The target is the ribonuclease P protein component from Actinomycetota.

Target sequence: MAGPGEGNPSRPRRKRRRLSRSGEFDKVYREGKSHASRHLVVYSFPRTGDGEEPRLGISVGRKVGGAVDRNRVKRLLREAFWATVGELPTGYDFVIVARPAAGALAAEEGERGIATALAEVLEGAGLAGGAPS

Starting nanobody, numbered sequentially along the chain: QVQLQESGGGLVQPGGSLRLSCAASGDTFNITDMGWYRQAPGHQRELVAVKRSDGSAEYTESVKGRFTISRDNARKMVYLQMNSLKPEDTAVYYCNAEQTYGDGDHEISIYYWGQGTQVTVSS

Computed backbone of the complex, before any changes:
């Protein structure tokens, strides 16, 4: 009866309940359509609701840098995203994940560099121009 | 999750005042920043003011000294007092809130918007 992997099966883990994630944004991150560039990954997922303005989540992990660096990247991404929101499909949720290279980009090129990287990843994902599929 | 409802917009003469209000409802756990953006036709949406959970505030340069942001955390309200209004302040004003989830390694900041309220300063 000893099948493959019997020796040490995964134990059930205690779940974390106090700071539960938003189910919808967690779903976008895990199940949405994605496109990666050097600096950013964009995830998109159609909402079951009607053509409302896009919703945004931003994730900036520790590999991007220290707290100051992470907050700068987050701020620049937020501002760049909302500056171009009218060109994105309605009725979608988006998660933008900063890759480690985004920290150096923000430090070296600031607002312009981040905005360019965002535009490039959105274009590569087929999301620029406001034409939803 | 979080819904935001603005009020207080309208038509006002140059030099006049308006007070915008925004109420947050729904799952308001761990709302960190609340604030206001605005967008005029043909322009990008821009930050106007933000009130952080630690009580600090930040304003865009063009409104400093004229606009005051305040926040009532118990009622989940944010306000924008707009004085000395100018025609260039004409825009749709959007309430914005940041909510943060996660355990440090997988933290996500989620942004919510109201439907917007029109402010028109007649010339």
């Amino acid at each position: 009866m000893a099948g493959p992997g019997e020796g040490n099966p995964s134990r059930p883990r205690r779940k974390r309940r106090r700071l539960s994630r938003s189910g919808e944004f967690d779903k976008v991150y895990r199940e949405g359509k994605s496109h990666a560039s050097r600096h950013l990954v964009v995830y998109s997922f159609p909402r079951t609701g009607d053509g409302e303005e896009p919703r945004l989540g931003i994730s900036v992990g520790r590999k991007v840098g220290g707290a100051v660096d992470r907050n700068r990247v987050k701020r620049l991404l937020r501002e760049a995203f909302w500056a171009t929101v009218g060109e994105l499909p309605t009725g979608y949720d988006f998660v933008i994940v900063a890759r480690p290279a985004a920290g150096a980009l923000a430090a070296e090129e600031g607002e312009r560099g981040i905005a360019t990287a965002l535009a490039e990843v959105l274009e590569g994902a087929g999301l620029a121009g406001g034409a939803p599929s | 999750q979080v819904q935001l409802q603005e009020s207080g917009g309208g038509l006002v003469q140059p030099g006049g005042s308006l007070r915008l209000s925004c109420a947050a409802s729904g799952d308001t756990f761990n709302i960190t920043d609340m604030g206001w953006y605005r967008q005029a036709p043909g322009h990008q949406r821009e930050l106007v003011a933000v009130k952080r959970s630690d009580g600090s505030a930040e304003y865009t340069e063009s409104v400093k000294g004229r606009f005051t942001i305040s926040r009532d955390n118990a009622r989940k309200m944010v306000y924008l007092q707009m004085n000395s209004l100018k025609p260039e302040d004409t825009a749709v004003y959007y309430c914005n809130a940041e909510q943060t989830y996660g355990d440090g390694d997988h933290e996500i900041s989620i942004y919510y918007w109201g439907q917007g309220t029109q402010v028109t300063v007649s010339s």

Every structure and outcome here is predicted by computer, not measured.

Q: What does phenylalanine in place of Tyr101, in the binder's CDR3 loop, do?

A: Computed binding holds steady, and the starting design remains the incumbent, the best so far. Either ring rests against target Arg21 and Ser22, so the hydroxyl seems dispensable.

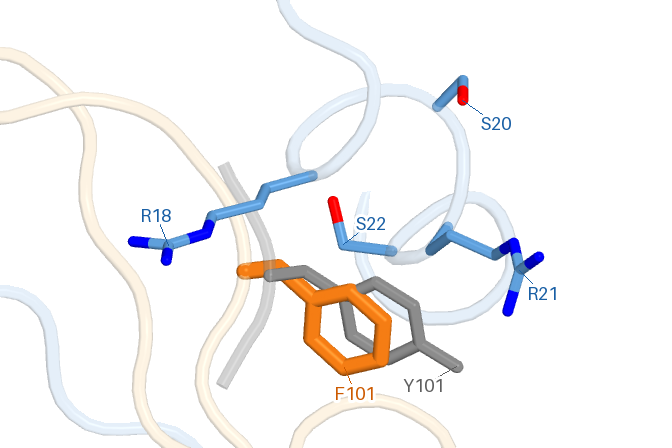
Phenylalanine (orange) in place of Tyr101 (gray), with target Arg21 and Ser22 (blue). Here and below, any dashes link polar atoms that lie close in one sampled model; some don't hold up in repeat predictions, and the text doesn't count them.

Q: What if CDR3 takes prolines in place of Glu98 and Ser109, asparagine in place of Tyr101 and serine in place of Asp105?

A: Computed binding goes down sharply, and no reliable pose emerges. Glu98 and Asp105 had formed salt bridges with target Lys74 and Arg62, while Ser109 paired backbones with target Ile58. Proline lacks an amide hydrogen and may disrupt that pairing, but no substitution is tested alone.

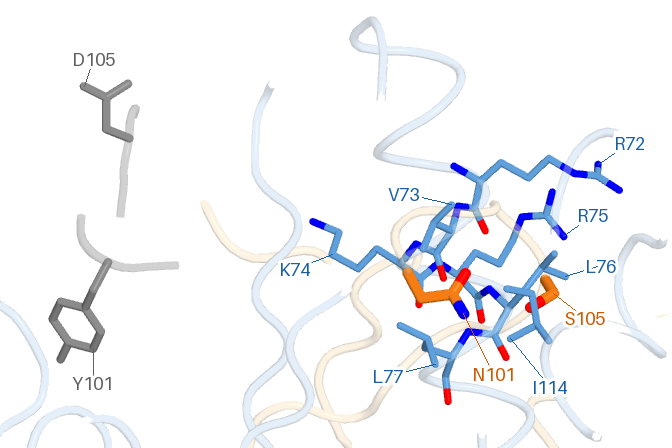
Asparagine and serine in place of Tyr101 and Asp105, overlaid on the earlier pose, with target Lys74 and Arg75.

Q: How about valine in place of Gly102, proline in place of His106, histidine in place of Ile108 and leucine in place of Ile110?

A: Again computed binding goes far down, leaving the binder's placement uncertain. The isoleucines had lain against target Gly57 and Phe25. Altered packing or a stiffer CDR3 could be responsible.

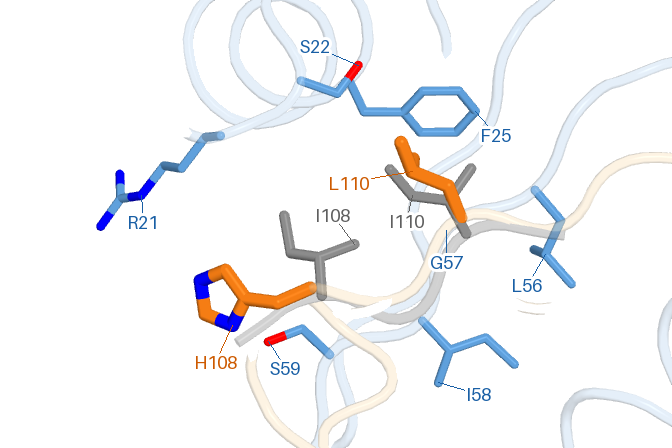
Histidine and leucine in place of Ile108 and Ile110, overlaid on the earlier pose, with target Phe25 and Gly57.

Q: What follows from leucines in place of Phe29 (CDR1) and Ser109, phenylalanine in place of Tyr101 and arginine in place of Gly102?

A: Computed binding is about level, so the incumbent stays. The pose shifts, with Leu109 keeping the backbone bond to target Ile58 and His106 reaching target Ser59 and Val60. Meanwhile Arg102 nears the like-charged target Arg62, and Glu98 loses its salt bridge. Gains and losses may cancel.

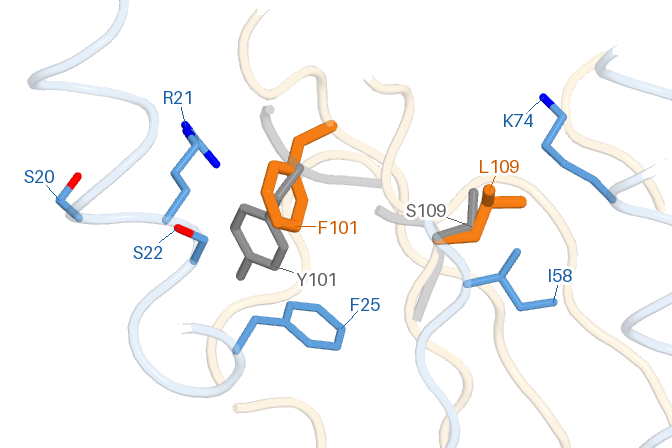
Leucine and phenylalanine in place of Ser109 and Tyr101, with target Arg21, Ile58 and Lys74.

Q: What about alanine in place of Glu107 and glutamine in place of Tyr111, both in CDR3?

A: Computed binding goes down steeply, with no trustworthy pose. Glu107 had only grazed the target, whereas Tyr111 nestled against target Leu56, Ile58 and Arg78. Losing that ring is the likelier cause, though the two changes come together.

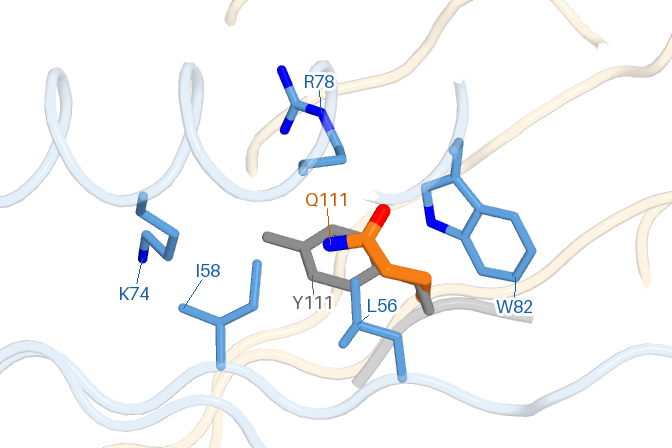
Glutamine in place of Tyr111, with target Leu56, Ile58 and Arg78.

Q: How does a candidate fare with arginine in place of Asp103 and asparagine in place of His106?

A: Computed binding goes up, making it the incumbent. Neither CDR3 position holds a steady contact before or after, but nearby Asp105 gains a hydrogen bond to the backbone of target Arg62. The benefit may come indirectly, through loop shape.

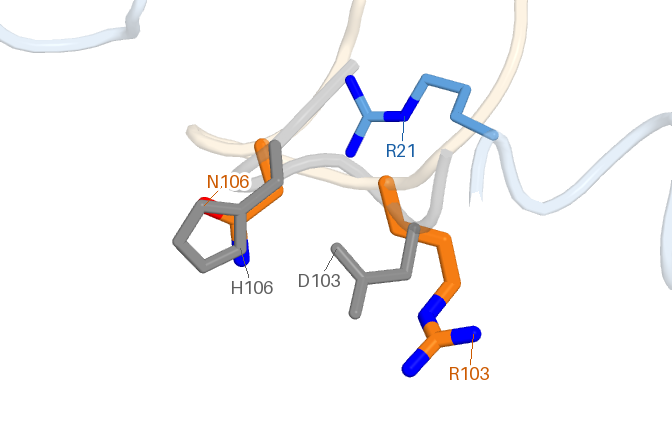
Arginine and asparagine in place of Asp103 and His106, with target Arg21.

Q: What does tyrosine in place of Arg52, in CDR2, do?

A: Up goes computed binding, and the substitution is kept. The arginine had no lasting contact, while the tyrosine leans on target Arg75. An aromatic face plausibly suits this basic helix better than another positive charge.

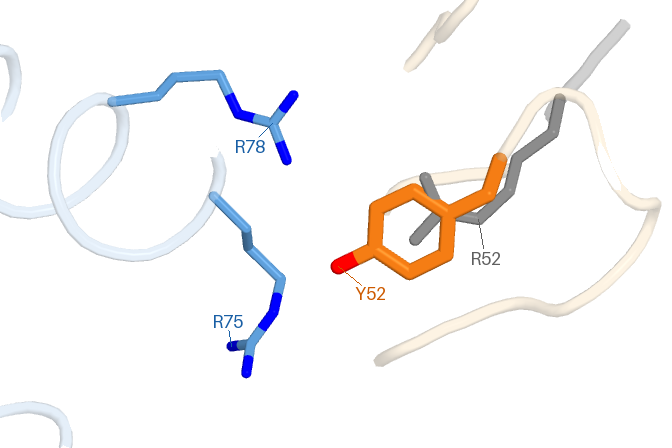
Tyrosine in place of Arg52, with target Arg75 and Arg78.

Q: And serine in place of the binder's Phe29?

A: Computed binding goes down, so phenylalanine stays. Neither residue steadily touches the target, yet Tyr52 loses its contact with target Arg75. Perhaps the ring helps position the binder's loops.

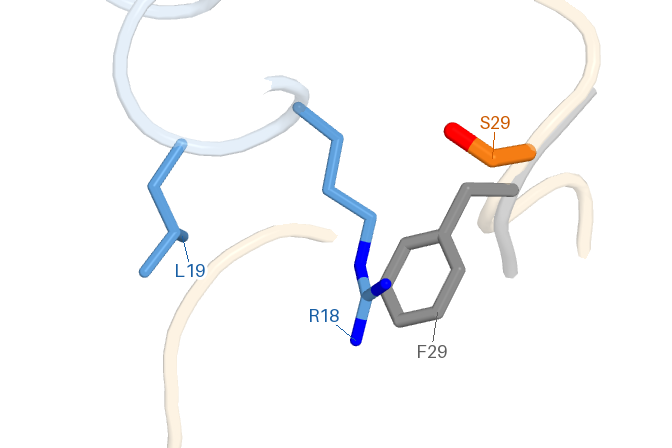
Serine in place of Phe29, with target Arg18 and Leu19.

Q: What happens with glutamine in place of Glu58, in CDR2?

A: Computed binding goes up, and this candidate takes over. The glutamate sat near target Glu79, so a neutral amide probably relieves repulsion, even without a contact of its own. Binder Ile110, Tyr111 and Tyr112 also engage target Arg21 as Tyr101 lets go of it.

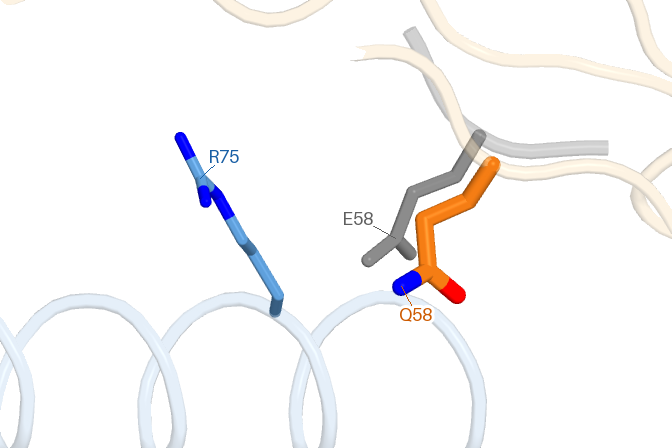
Glutamine in place of Glu58, with target Arg75.

Q: What about threonine in place of Ser109 and tryptophan in place of Tyr111?

A: The pair sends computed binding far down. Thr109 preserves the hydrogen bonds to target Ile58 and Lys74. Trp111, however, loses the tyrosine's backbone bonds to target Arg21 and Leu56 and its packing against target Trp82, suggesting that the larger ring fits poorly.

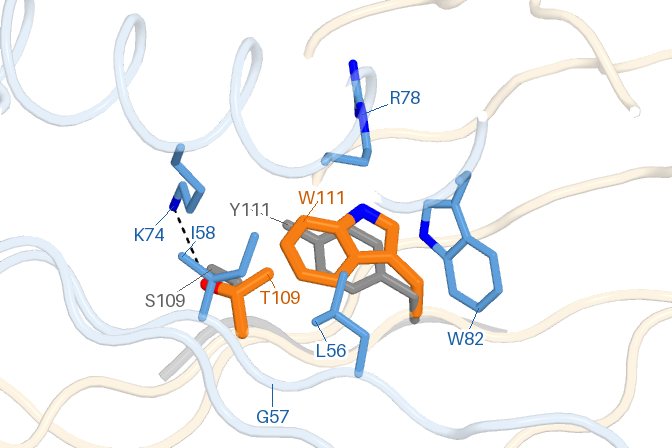
Tryptophan and threonine in place of Tyr111 and Ser109, with target Leu56, Ile58 and Trp82.

Q: On the present incumbent, what does serine in place of Phe29 do?

A: Computed binding goes down here too. A glancing contact with target Arg17 disappears, as do Asp33's salt bridge to target Arg75 and the contacts of Ile110 and Tyr111 with target Arg21. The effect again looks mostly indirect.

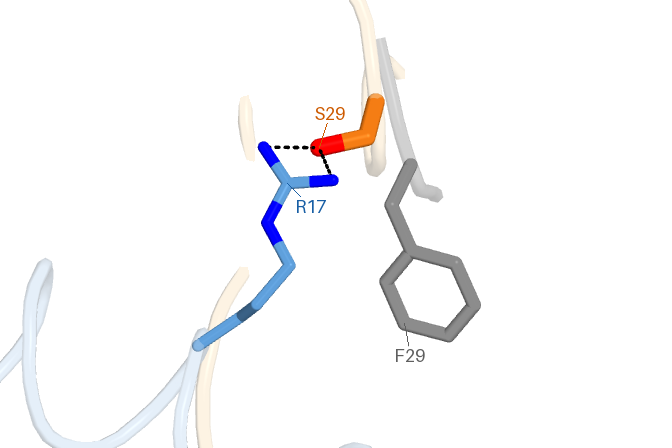
Serine in place of Phe29, with target Arg17.

Q: What if serine in place of Phe29 comes with proline in place of Gly102, histidine in place of Asn106 and leucine in place of Ile108?

A: Computed binding goes up, and all four are carried forward. The restored His106 lies along target Ser59, Val60 and Gly61. Leu108 keeps target Gly57 but gives up Phe25, Tyr29 and Val95, while binder Arg103 now meets that Tyr29 and forms a salt bridge with target Asp26. Ser29 and Pro102 make no stable contact. Since serine alone is unfavorable, its companions may offset it or change its effect.

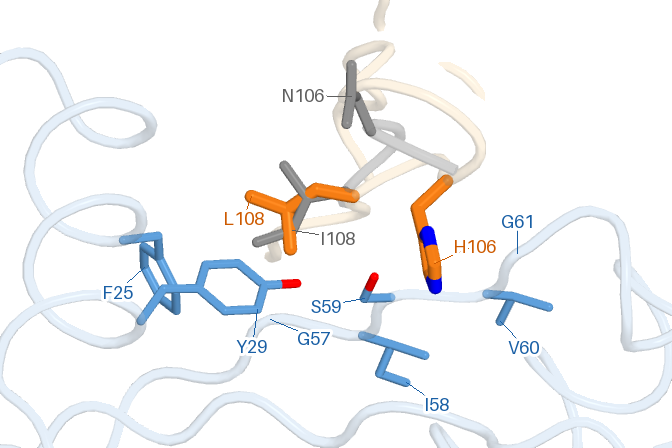
Leucine and histidine in place of Ile108 and Asn106, with target Gly57, Ser59 and Val60.

Q: How about lysine in place of Arg103, glutamate in place of Asp105, aspartate in place of Glu107 and tryptophan in place of Tyr112?

A: Computed binding goes down a long way, although every charge is preserved. The bonds to target Asp26, Arg62 and Val60 survive. But Lys103 lacks arginine's packing against target Tyr29, Trp112 and Ile110 leave target Arg21, and Tyr111 leaves target Trp82. Side-chain shape seems to matter alongside charge.

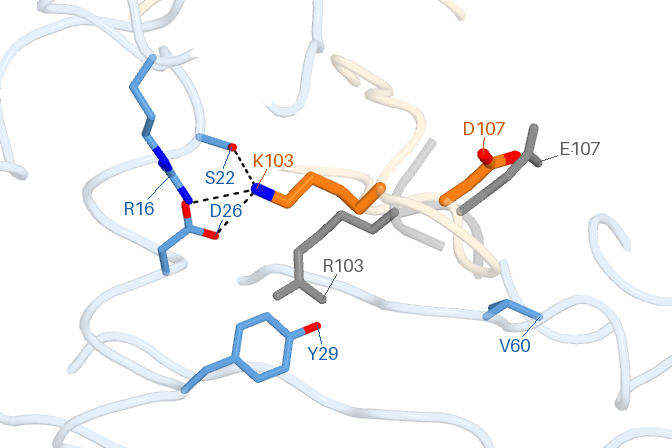
Aspartate and lysine in place of Glu107 and Arg103, with target Asp26, Tyr29 and Val60.

Q: What does valine in place of Tyr111 do?

A: This substitution alone takes computed binding sharply down. Valine touches target Leu56 and Trp82 but no longer Ile58 or Arg78, and the binder's framework Tyr37 loses target Glu79 and Trp82. A short, branched side chain apparently cannot span this site.

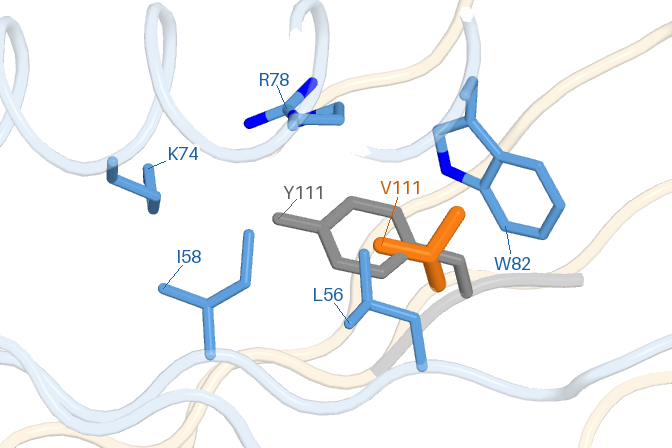
Valine in place of Tyr111, with target Leu56, Ile58, Arg78 and Trp82.

Q: And leucine in place of Ile110?

A: Computed binding is essentially unchanged, and the incumbent stands. Both isomers cover target Arg21 and Phe25, with leucine adding target Ser22, so either hydrophobic shape appears to serve.

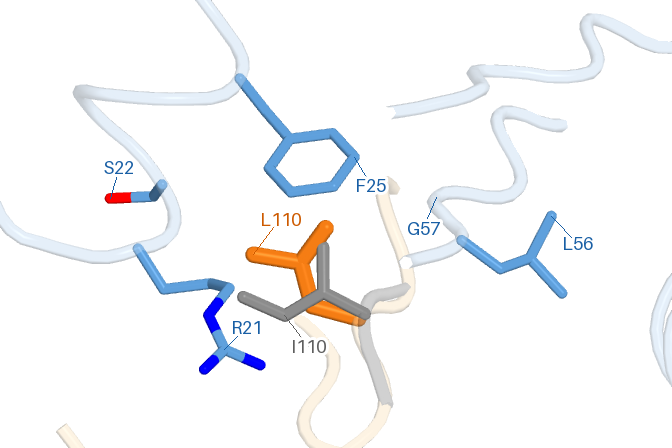
Leucine in place of Ile110, with target Arg21, Ser22 and Phe25.

The best design overall differs from the start by Ser29, Tyr52, Gln58, Pro102, Arg103 and Leu108, and its computed binding is far higher.

Final sequence: QVQLQESGGGLVQPGGSLRLSCAASGDTSNITDMGWYRQAPGHQRELVAVKYSDGSAQYTESVKGRFTISRDNARKMVYLQMNSLKPEDTAVYYCNAEQTYPRGDHELSIYYWGQGTQVTVSS

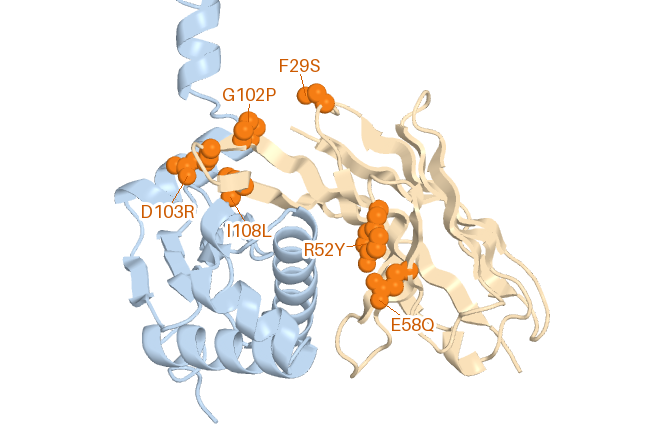
The final complex, with the target pale blue, the binder pale orange and side chains that differ from the start as orange spheres.

The predictions favor a CDR3 whose backbone, at positions 105, 107 and 109, pairs with target Arg62, Val60 and Ile58. Position 111 does best with tyrosine, spanning target Leu56, Ile58, Arg78 and Trp82. Position 101 accepts tyrosine or phenylalanine, and 110 isoleucine or leucine. Arg103 and His106 add contacts, though their support comes only from combined substitutions.

Along the target helix bearing Lys74, Arg75 and Arg78, the favored binder offers acidic Asp33 and Glu98 and aromatic Tyr52, with framework Tyr37 and Trp113 against target Trp82. The predictions argue against a negative charge at binder position 58, serine alone at 29, exchanging Tyr111 for the smaller or bulkier residues tried, and, less certainly, proline within the paired stretch of CDR3.